User: The target is a DUF309 domain-containing protein from Sulfurimonas: MSEHKKQLDSFIENLKNKNFYDAHEDIELLWFKRRFEDSDEIKLLKGFINASVSFELYKKGKVEASKKVWQTYLKYRELIHKIDSPHLYMYNLIIEEIQSIKEAQDKIG

The starting nanobody is: QLQLVESGGGLVQAGGSMRLSCAASRNSFIIRMGWHRQAPGKQRELVAKIYRRITEYADSVKGRFTISRDNTKNTVYLQMNSLKVEDTAVYYCAAEDFLDEERYWGQGTQVTVSS

Co-folded model of the target and the binder:
């Protein structure tokens, strides 16, 4: 299993278990070494980092900071439409999971 | 305002061990934590730093000191073994918050190693 796929699997699992700090670290492992690339895929990974940080900040009661970081995710999420990657299926699953978590948070308040 | 509280310092004999702790506010998102030290008449220097699974150590402490974090990621520890008189310093906890990307410092804790 590639390191890339391993970290995406771990990210999804950590999101489902509400381990948002660990989730952010899973994607930072993929993103950090490539962070200077001019690549929509790498920017999308930065978006995923921001989504997980947003959820953790919400849990910590930092609602305004959570909203700001969520907007950064929304900006980079739109890059999904430009990406040609063997991981595209996984990215769409991640976006769905992130959306589900966000809707659950909004329902509670 | 991120607050860092160090504990665990004090007096120890050369060759001994000591463990430092540093806790950040529970509601903070801390990306990196570490320890610096400042001996009398010297500049503050990095001792150990932890970011995700990556640790960095000053050459002078490698093999003797170990940095670790708890499960909350808001508390960092420095296990100091085989202490030398040269390790005598004020030890400062440092942390970097995701939101403002600034480095925050604790008030420092004195470690004194007697021969």
């Amino acid at each position: 299993m590639s390191e890339h796929k391993k970290q995406l699997d771990s990210f999804i699992e950590n999101l489902k278990n509400k381990n948002f700090y660990d989730a952010h670290e899973d994607i930072e492992l993929l993103w950090f070494k490539r962070r200077f690339e001019d690549s929509d895929e790498i920017k999308l990974l930065k978006g995923f980092i921001n989504a997980s940080v947003s959820f953790e900040l919400y849990k910590k009661g930092k609602v305004e900071a959570s909203k700001k970081v969520w907007q950064t995710y929304l900006k980079y999420r739109e890059l999904i439409h430009k990406i040609d990657s063997p991981h595209l299926y996984m990215y769409n699953l991640i976006i769905e999971e992130i959306q589900s978590i966000k809707e659950a948070q909004d329902k509670i308040g | 305002q991120l607050q860092l509280v160090e504990s665990g310092g004090g007096l120890v004999q050369a060759g001994g061990s000591m463990r430092l702790s540093c806790a950040a506010s529970r509601n903070s998102f801390i990306i990196r934590m570490g320890w610096h030290r400042q001996a009398p008449g010297k500049q503050r220097e990095l001792v150990a730093k932890i970011y995700r699974r990556i640790t960095e150590y000053a050459d002078s402490v490698k093999g003797r000191f170990t940095i670790s974090r708890d499960n909350t990621k808001n508390t960092v520890y420095l296990q100091m073994n085989s202490l030398k008189v040269e390790d005598t310093a004020v030890y400062y906890c440092a942390a970097e918050d995701f939101l403002d990307e600034e480095r925050y410092w604790g008030q420092g804790t004195q470690v004194t190693v007697s021969s």

What does the site look like?

Model: It is mostly helical, mixing hydrophobic side chains such as Y21, F32 and V53 with acidic E25 and E28 and basic R35, K46 and K60. Initially, binder F29 in CDR1 lies against target Y21, H24, V53 and E56. CDR2 meets target E25, E28 and L29, and CDR3 reaches V53 and A65. Numbering is sequential along each chain, with no antibody scheme. The structures and binding effects here, however plausible, are computed rather than measured.

User: What does R32E in CDR1 do?

Model: It is predicted to boost binding greatly, and this mutant becomes the parent sequence. The arginine has no stable contact, whereas the glutamate rests against target F32. The binder shifts, giving up hydrogen bonds to target K60 and Y21 while gaining packing on Y21, E28 and L57. An acid probably suits the neighborhood of positively charged target R35 better.

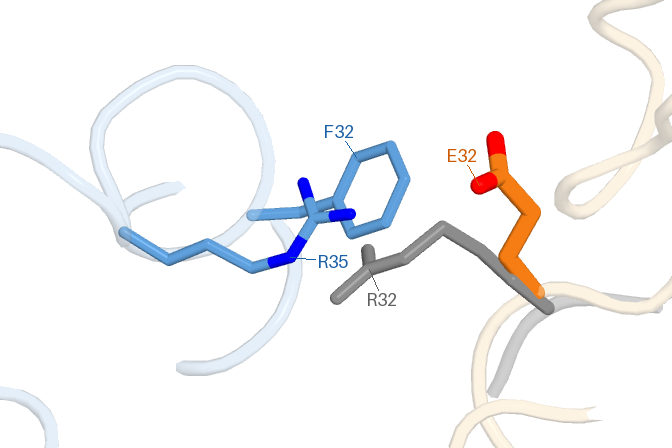
R32E near target F32 and R35, with the old binder laid onto the new pose (old side chain gray, new orange, target blue). Throughout, dashed lines are the polar contacts of just the one model drawn; the text follows the consensus of the predictions, so the two can differ.

User: And E32L at the same position?

Model: Predicted binding is sharply diminished. Leucine still meets target F32, and binder F98 gains contact with target K46, though binder S28 leaves target Y21. Since the local packing survives, the glutamate's charge seems to be what matters.

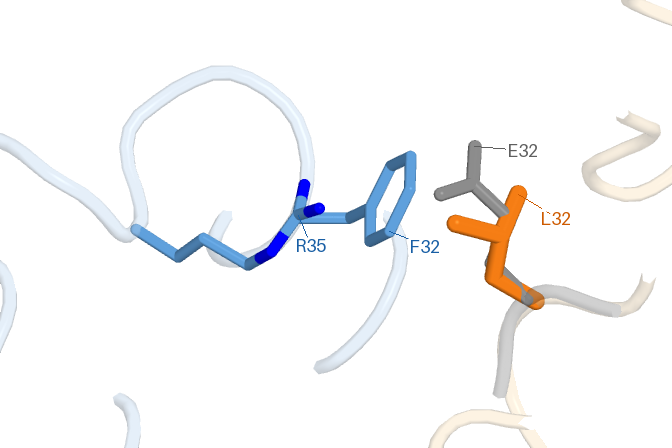
E32L beside target F32 and R35.

User: How about S28Y+R103E, in CDR1 and CDR3?

Model: The pair is predicted to boost binding, and both mutations join the parent sequence. Binder S28 lies against target Y21, while the tyrosine only grazes Y21 and K62. Position 103 has no lasting contact before or after. These contacts do not explain the gain, and neither mutation can be credited alone.

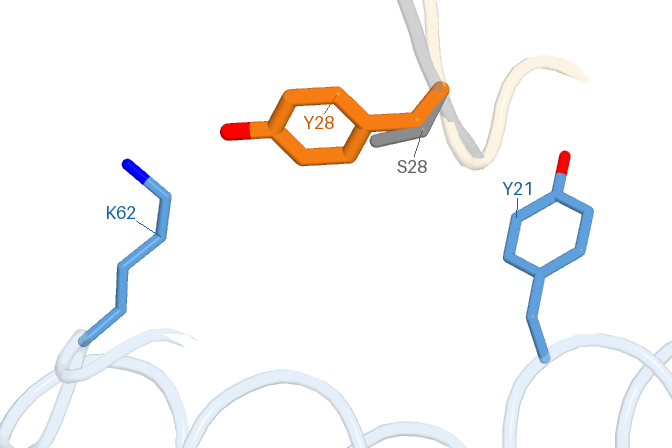
S28Y with target Y21 and K62.

User: What happens with Y28A+R52K+E96A, one in each CDR?

Model: They are predicted to diminish binding severely. Binder A28 loses the tyrosine's light contacts, and A96 loses the packing and salt bridge with target R35. Binder K52 keeps the arginine's contacts with target E25 and L29 and adds a bridge to E28. That casts suspicion on the alanines without isolating either.

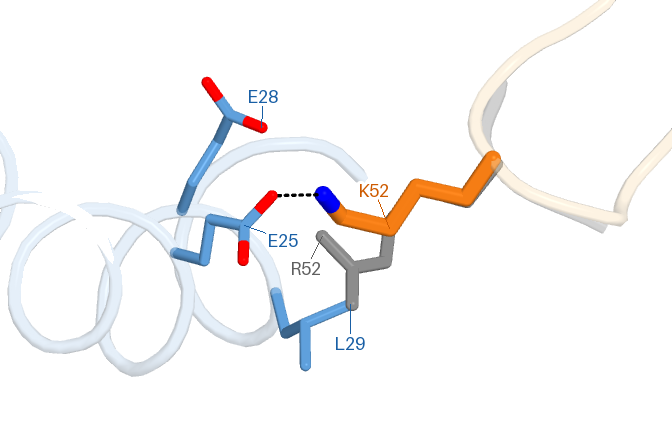
R52K with target E25, E28 and L29.

User: And Y28G+R52L+E96D at those positions?

Model: Modelled binding is again greatly diminished, and the binder cannot be placed reliably. Leucine cannot replace binder R52's salt bridge to target E25, and aspartate may be too short to engage target R35 well, but both explanations are inferences.

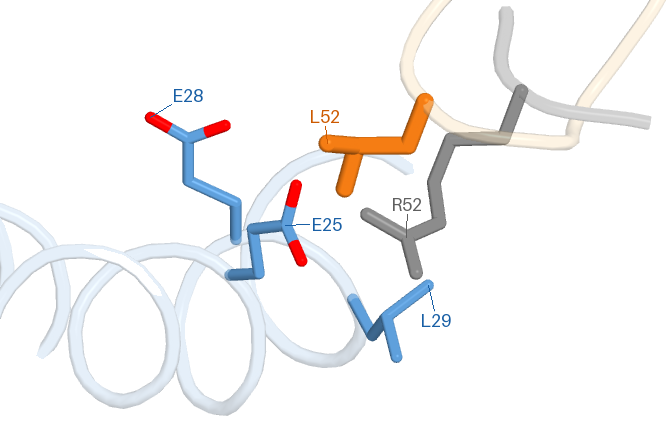
R52L near target E25, E28 and L29.

User: What about E32L+E96D+F98V, across CDR1 and CDR3?

Model: This mutant is predicted to diminish binding heavily, with no dependable model of the complex. In the parent sequence, binder E32 and E96 both form salt bridges with target R35, while binder F98 covers target W31, I49, N50 and V53. Charge pairing and packing may both suffer.

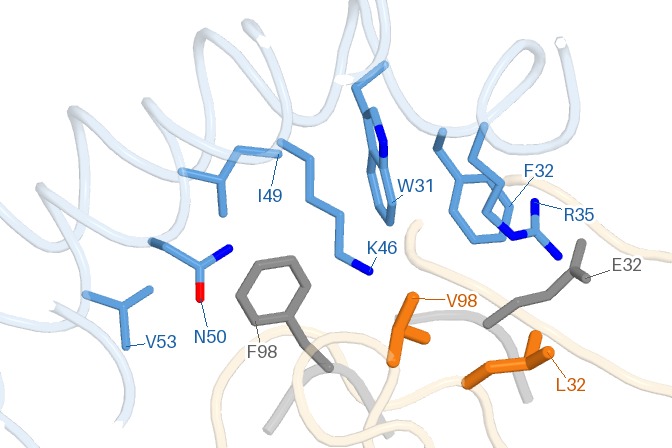
F98V and E32L with target W31, F32, R35, I49 and V53.

User: What does F98V do alone?

Model: Even alone, it is predicted to diminish binding greatly. Valine keeps target W31 and I49 and makes a backbone hydrogen bond to K46, but loses N50 and V53. Binder L99 picks up V53, while binder Y51 stops packing against target E28. Valine appears too short to span this patch.

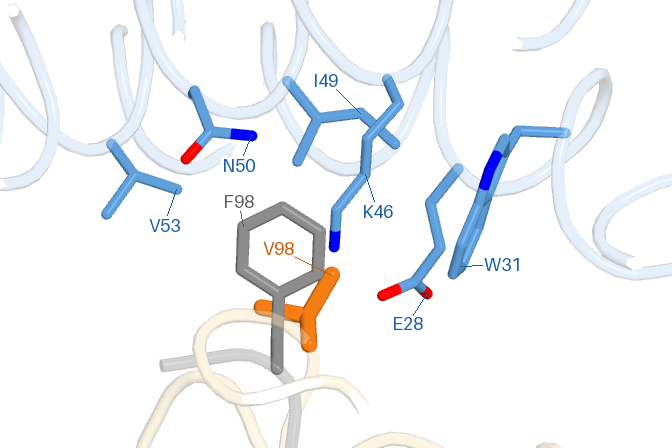
F98V among target E28, W31, K46, I49, N50 and V53.

User: And the CDR3 charge reversal E96R?

Model: Binding is expected to diminish steeply. The glutamate's salt bridge and packing with target R35 vanish, and the arginine finds no stable partner. Binder F98 also loses target W31, although binder Y51 gains a hydrogen bond to the backbone of target E28. This single mutation suggests that R35 needs an opposite charge facing it.

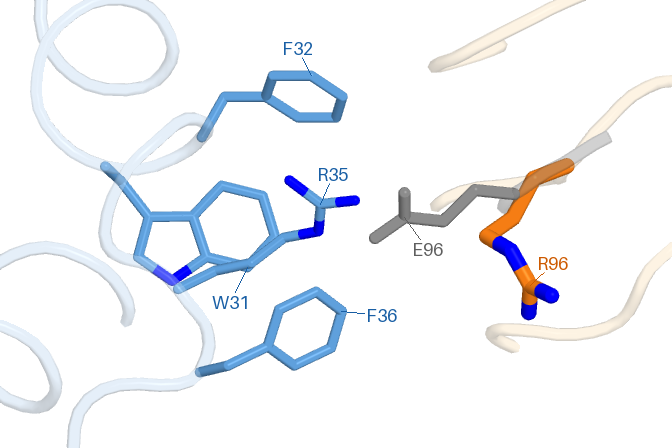
E96R near target W31, F32, R35 and F36.

User: How does E32L+Y51F, in CDR1 and CDR2, fare?

Model: It is predicted to diminish binding substantially. Binder L32 keeps neither the contact with target F32 nor the bridge to R35. Binder F51 stays on F32 but, lacking a hydroxyl, loses the hydrogen bond to target E28, along with the packing there. The binder shifts, its I31 leaving target W31 and F32 and its E96 losing the bridge to R35.

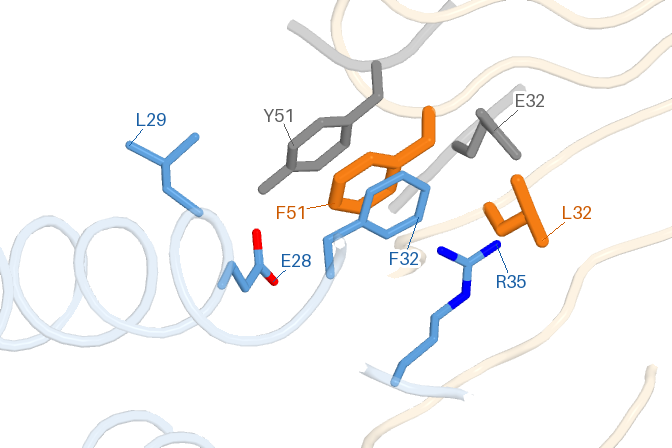
Y51F and E32L with target E28, L29, F32 and R35.

User: What about Y51F+R52S, both in CDR2?

Model: Computed binding is much diminished. Binder F51 lies against target E28 and F32 without the hydrogen bond. Binder S52 loses the salt bridge to target E25 and merely brushes L29. Although binder Y28 settles onto target Y21, CDR2 gives up two polar links to the acidic patch, a likely cause.

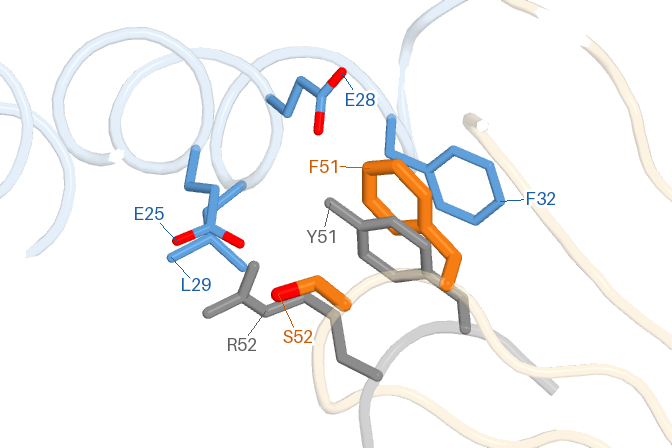
Y51F and R52S with target E25, E28, L29 and F32.

User: And Y28R+E101T, in CDR1 and CDR3?

Model: Together they are predicted to diminish binding strongly. Binder R28 trades the tyrosine's glancing contacts for a backbone hydrogen bond to target Y21, but brings positive charge close to target K60. Binder T101 only skims target K46, where glutamate forms a salt bridge. Binder F98 gains contact with K46, and R52 loses its bridge to target E25. Poorer electrostatics could explain the drop.

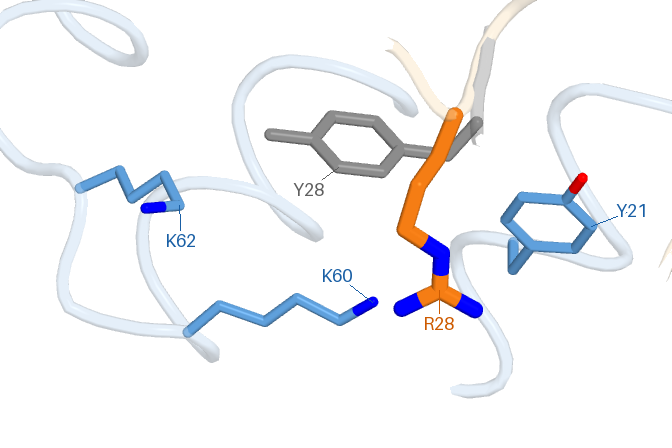
Y28R near target Y21, K60 and K62.

User: What does Y51W+F98R+E102R, across CDR2 and CDR3, do?

Model: It is predicted to boost binding, so all three enter the parent sequence. Binder W51 keeps the hydrogen bond to target E28 and the packing on E28 and F32, and adds L29. Binder R98 loses target N50 but still lies along W31, I49 and V53, and now packs against E28 and forms a salt bridge with it. Arginine's long stem can offer hydrophobic surface while its tip pairs with an acid. Position 102 makes no stable contact either way, and binder E101 gains packing on target K46. No mutation's share is isolated.

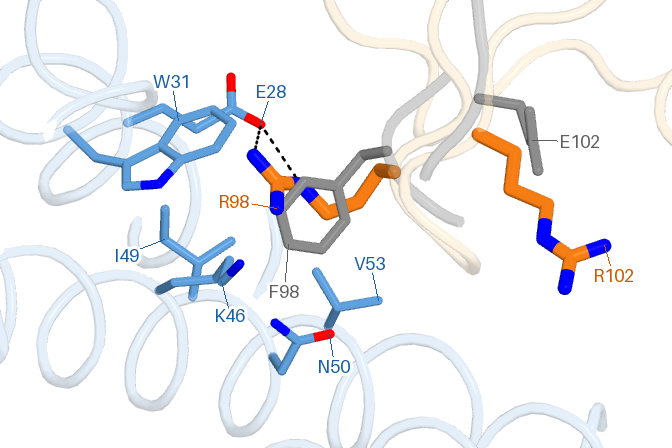
F98R and E102R with target E28, W31, K46, I49, N50 and V53.

User: How about F29L+L99I, in CDR1 and CDR3?

Model: These are predicted to diminish binding by a wide margin. Leucine at binder position 29 retains target Y21, H24, V53 and L57 but loses E56. Binder I99 rests on L57, replacing faint contacts with V53, L57 and V69. Binder R98 and E101 lose packing on target E28 and K46, respectively. The aromatic ring may fill its patch better, though either mutation could be responsible.

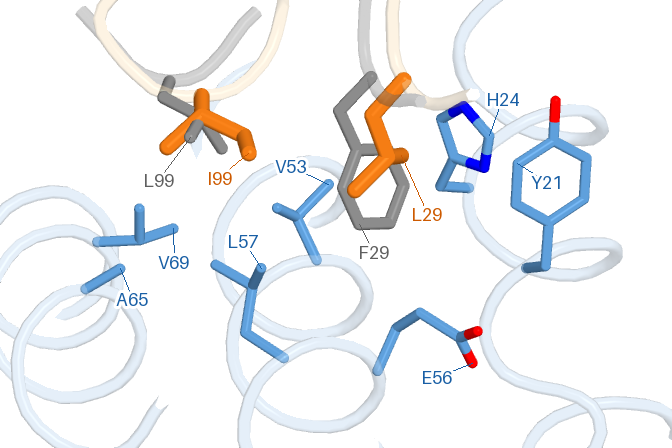
F29L and L99I with target Y21, H24, V53, E56, L57, A65 and V69.

User: And E32L+W51F+R98F, spanning all three CDRs?

Model: Predicted binding diminishes drastically. Most packing survives, and binder R52 adds some on target E25. However, binder position 32 loses its salt bridge to target R35, while positions 51 and 98 lose their hydrogen bond and salt bridge to target E28. Hydrophobic contact apparently cannot substitute for these links.

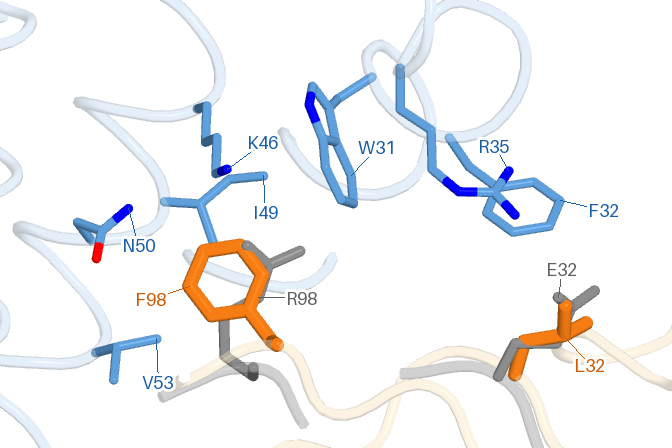
R98F and E32L with target W31, F32, R35, I49 and V53.

User: What happens with F29D+E96Y, in CDR1 and CDR3?

Model: The mutant is predicted to diminish binding severely, and its placement is uncertain. Aspartate puts a small acid where binder F29 covers a largely hydrophobic patch that includes target E56. Tyrosine removes the charge that pairs with target R35. Either could plausibly be costly.

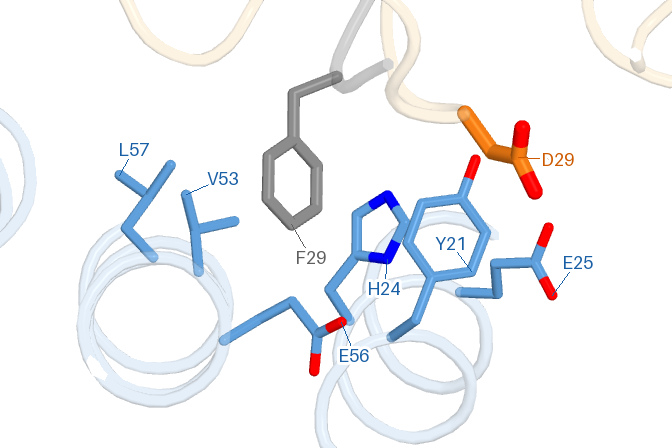
F29D laid onto the earlier design's pose, with target Y21, H24, E25, V53, E56 and L57.

User: What about R52F+I54A+L99Y, in CDR2 and CDR3?

Model: Expected binding is greatly diminished, with no trustworthy arrangement to inspect. In the parent sequence, binder I54 just grazes target K33, and L99 is similarly loose. Removing binder R52's bridge to target E25 is one likely cost, though the bulkier tyrosine might also fit poorly.

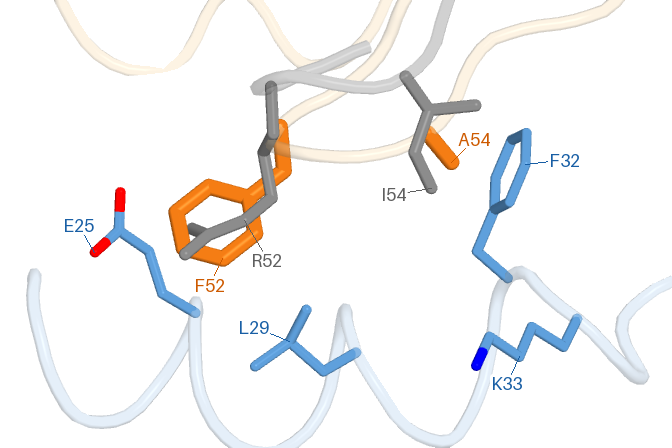
R52F and I54A with target E25, L29, F32 and K33.

User: And I54Q by itself?

Model: It is predicted to leave binding about the same, so the parent sequence keeps isoleucine. Both side chains only brush target K33, and binder Y28 gains contact with target K62. Position 54 seems peripheral enough to accept a polar residue.

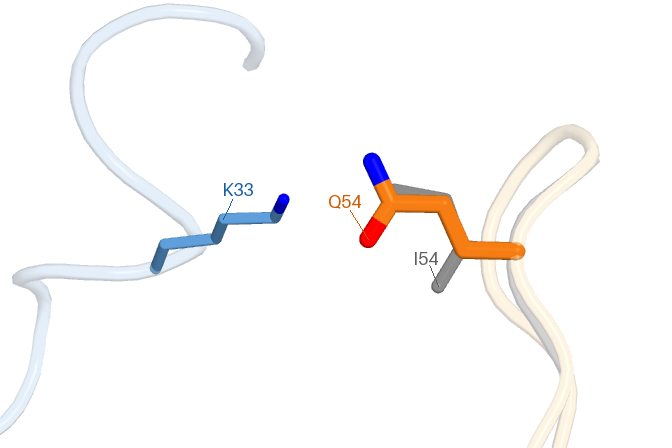
I54Q beside target K33.

User: How does I31L+L99A, in CDR1 and CDR3, fare?

Model: The combination is predicted to diminish binding sharply. Binder L31 still meets target W31 and F32, and A99 rests on L57. The losses lie elsewhere: binder W51's hydrogen bond and R98's packing with target E28, and binder E101's packing on target K46, despite its new hydrogen bond to N50. Changes of shape may be unsettling neighboring residues.

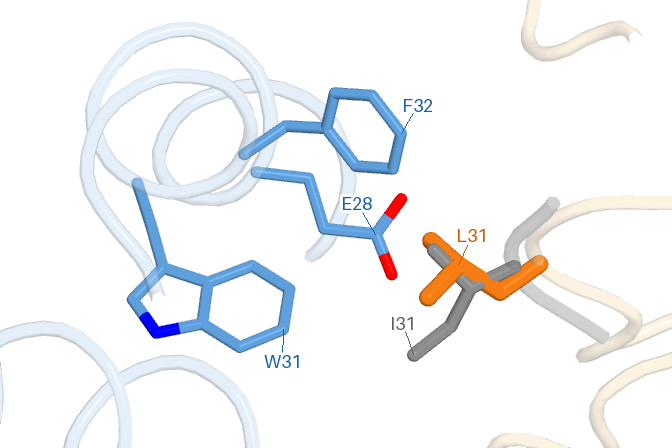
I31L with target E28, W31 and F32.

User: What does R98Y+E101R in CDR3 do?

Model: Modelled binding is heavily diminished, and no reliable pose emerges. Tyrosine cannot keep binder R98's salt bridge to target E28, and R101 replaces target K46's acidic partner with a like charge. Both probably hurt, but their effects are not separated.

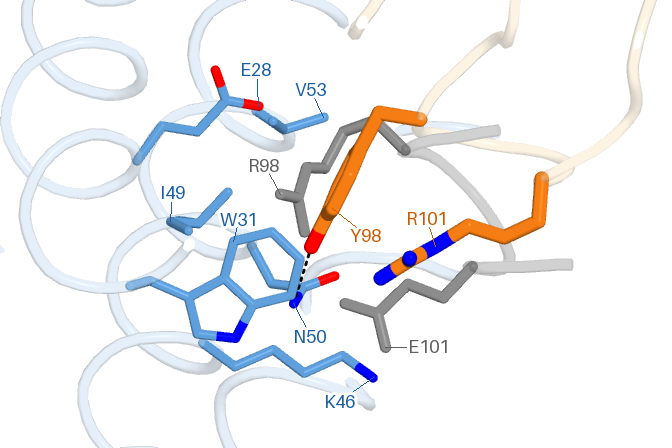
R98Y and E101R with target E28, W31, K46, I49, N50 and V53.

User: Which sequence ranks highest overall?

Model: The one carrying S28Y+R32E+Y51W+F98R+E102R+R103E, predicted to bind far better than the start: QLQLVESGGGLVQAGGSMRLSCAASRNYFIIEMGWHRQAPGKQRELVAKIWRRITEYADSVKGRFTISRDNTKNTVYLQMNSLKVEDTAVYYCAAEDRLDEREYWGQGTQVTVSS

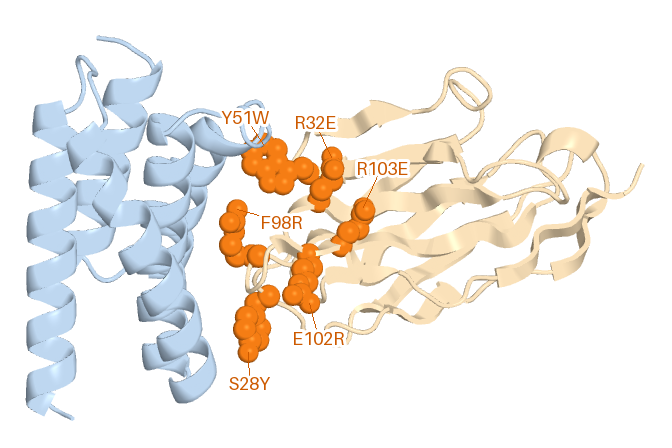
The final complex, with the target pale blue, the binder pale orange and side chains that differ from the start as orange spheres.

User: What does this target want from a binder?

Model: The predictions favor matched charges around hydrophobic packing. Binder acids E32 and E96 pair with target R35, and binder E101 with target K46. Binder R52 and R98 pair with target E25 and E28, respectively. Position 98 also needs the length to span target W31, I49 and V53, and position 51 appears to suit an aromatic that donates a hydrogen bond to E28. Binder F29 covers the patch around target Y21 and L57, while binder I31 sits against target W31 and F32.

The evidence is clearest at binder positions 32, 96 and 98, where mutations appear singly; the other preferences rest on combinations. Position 54 tolerates glutamine. The predictions argue against removing or reversing paired charges, trading polar links for purely hydrophobic contact, shrinking position 29 or 98, and assuming that similar hydrophobic side chains are interchangeable.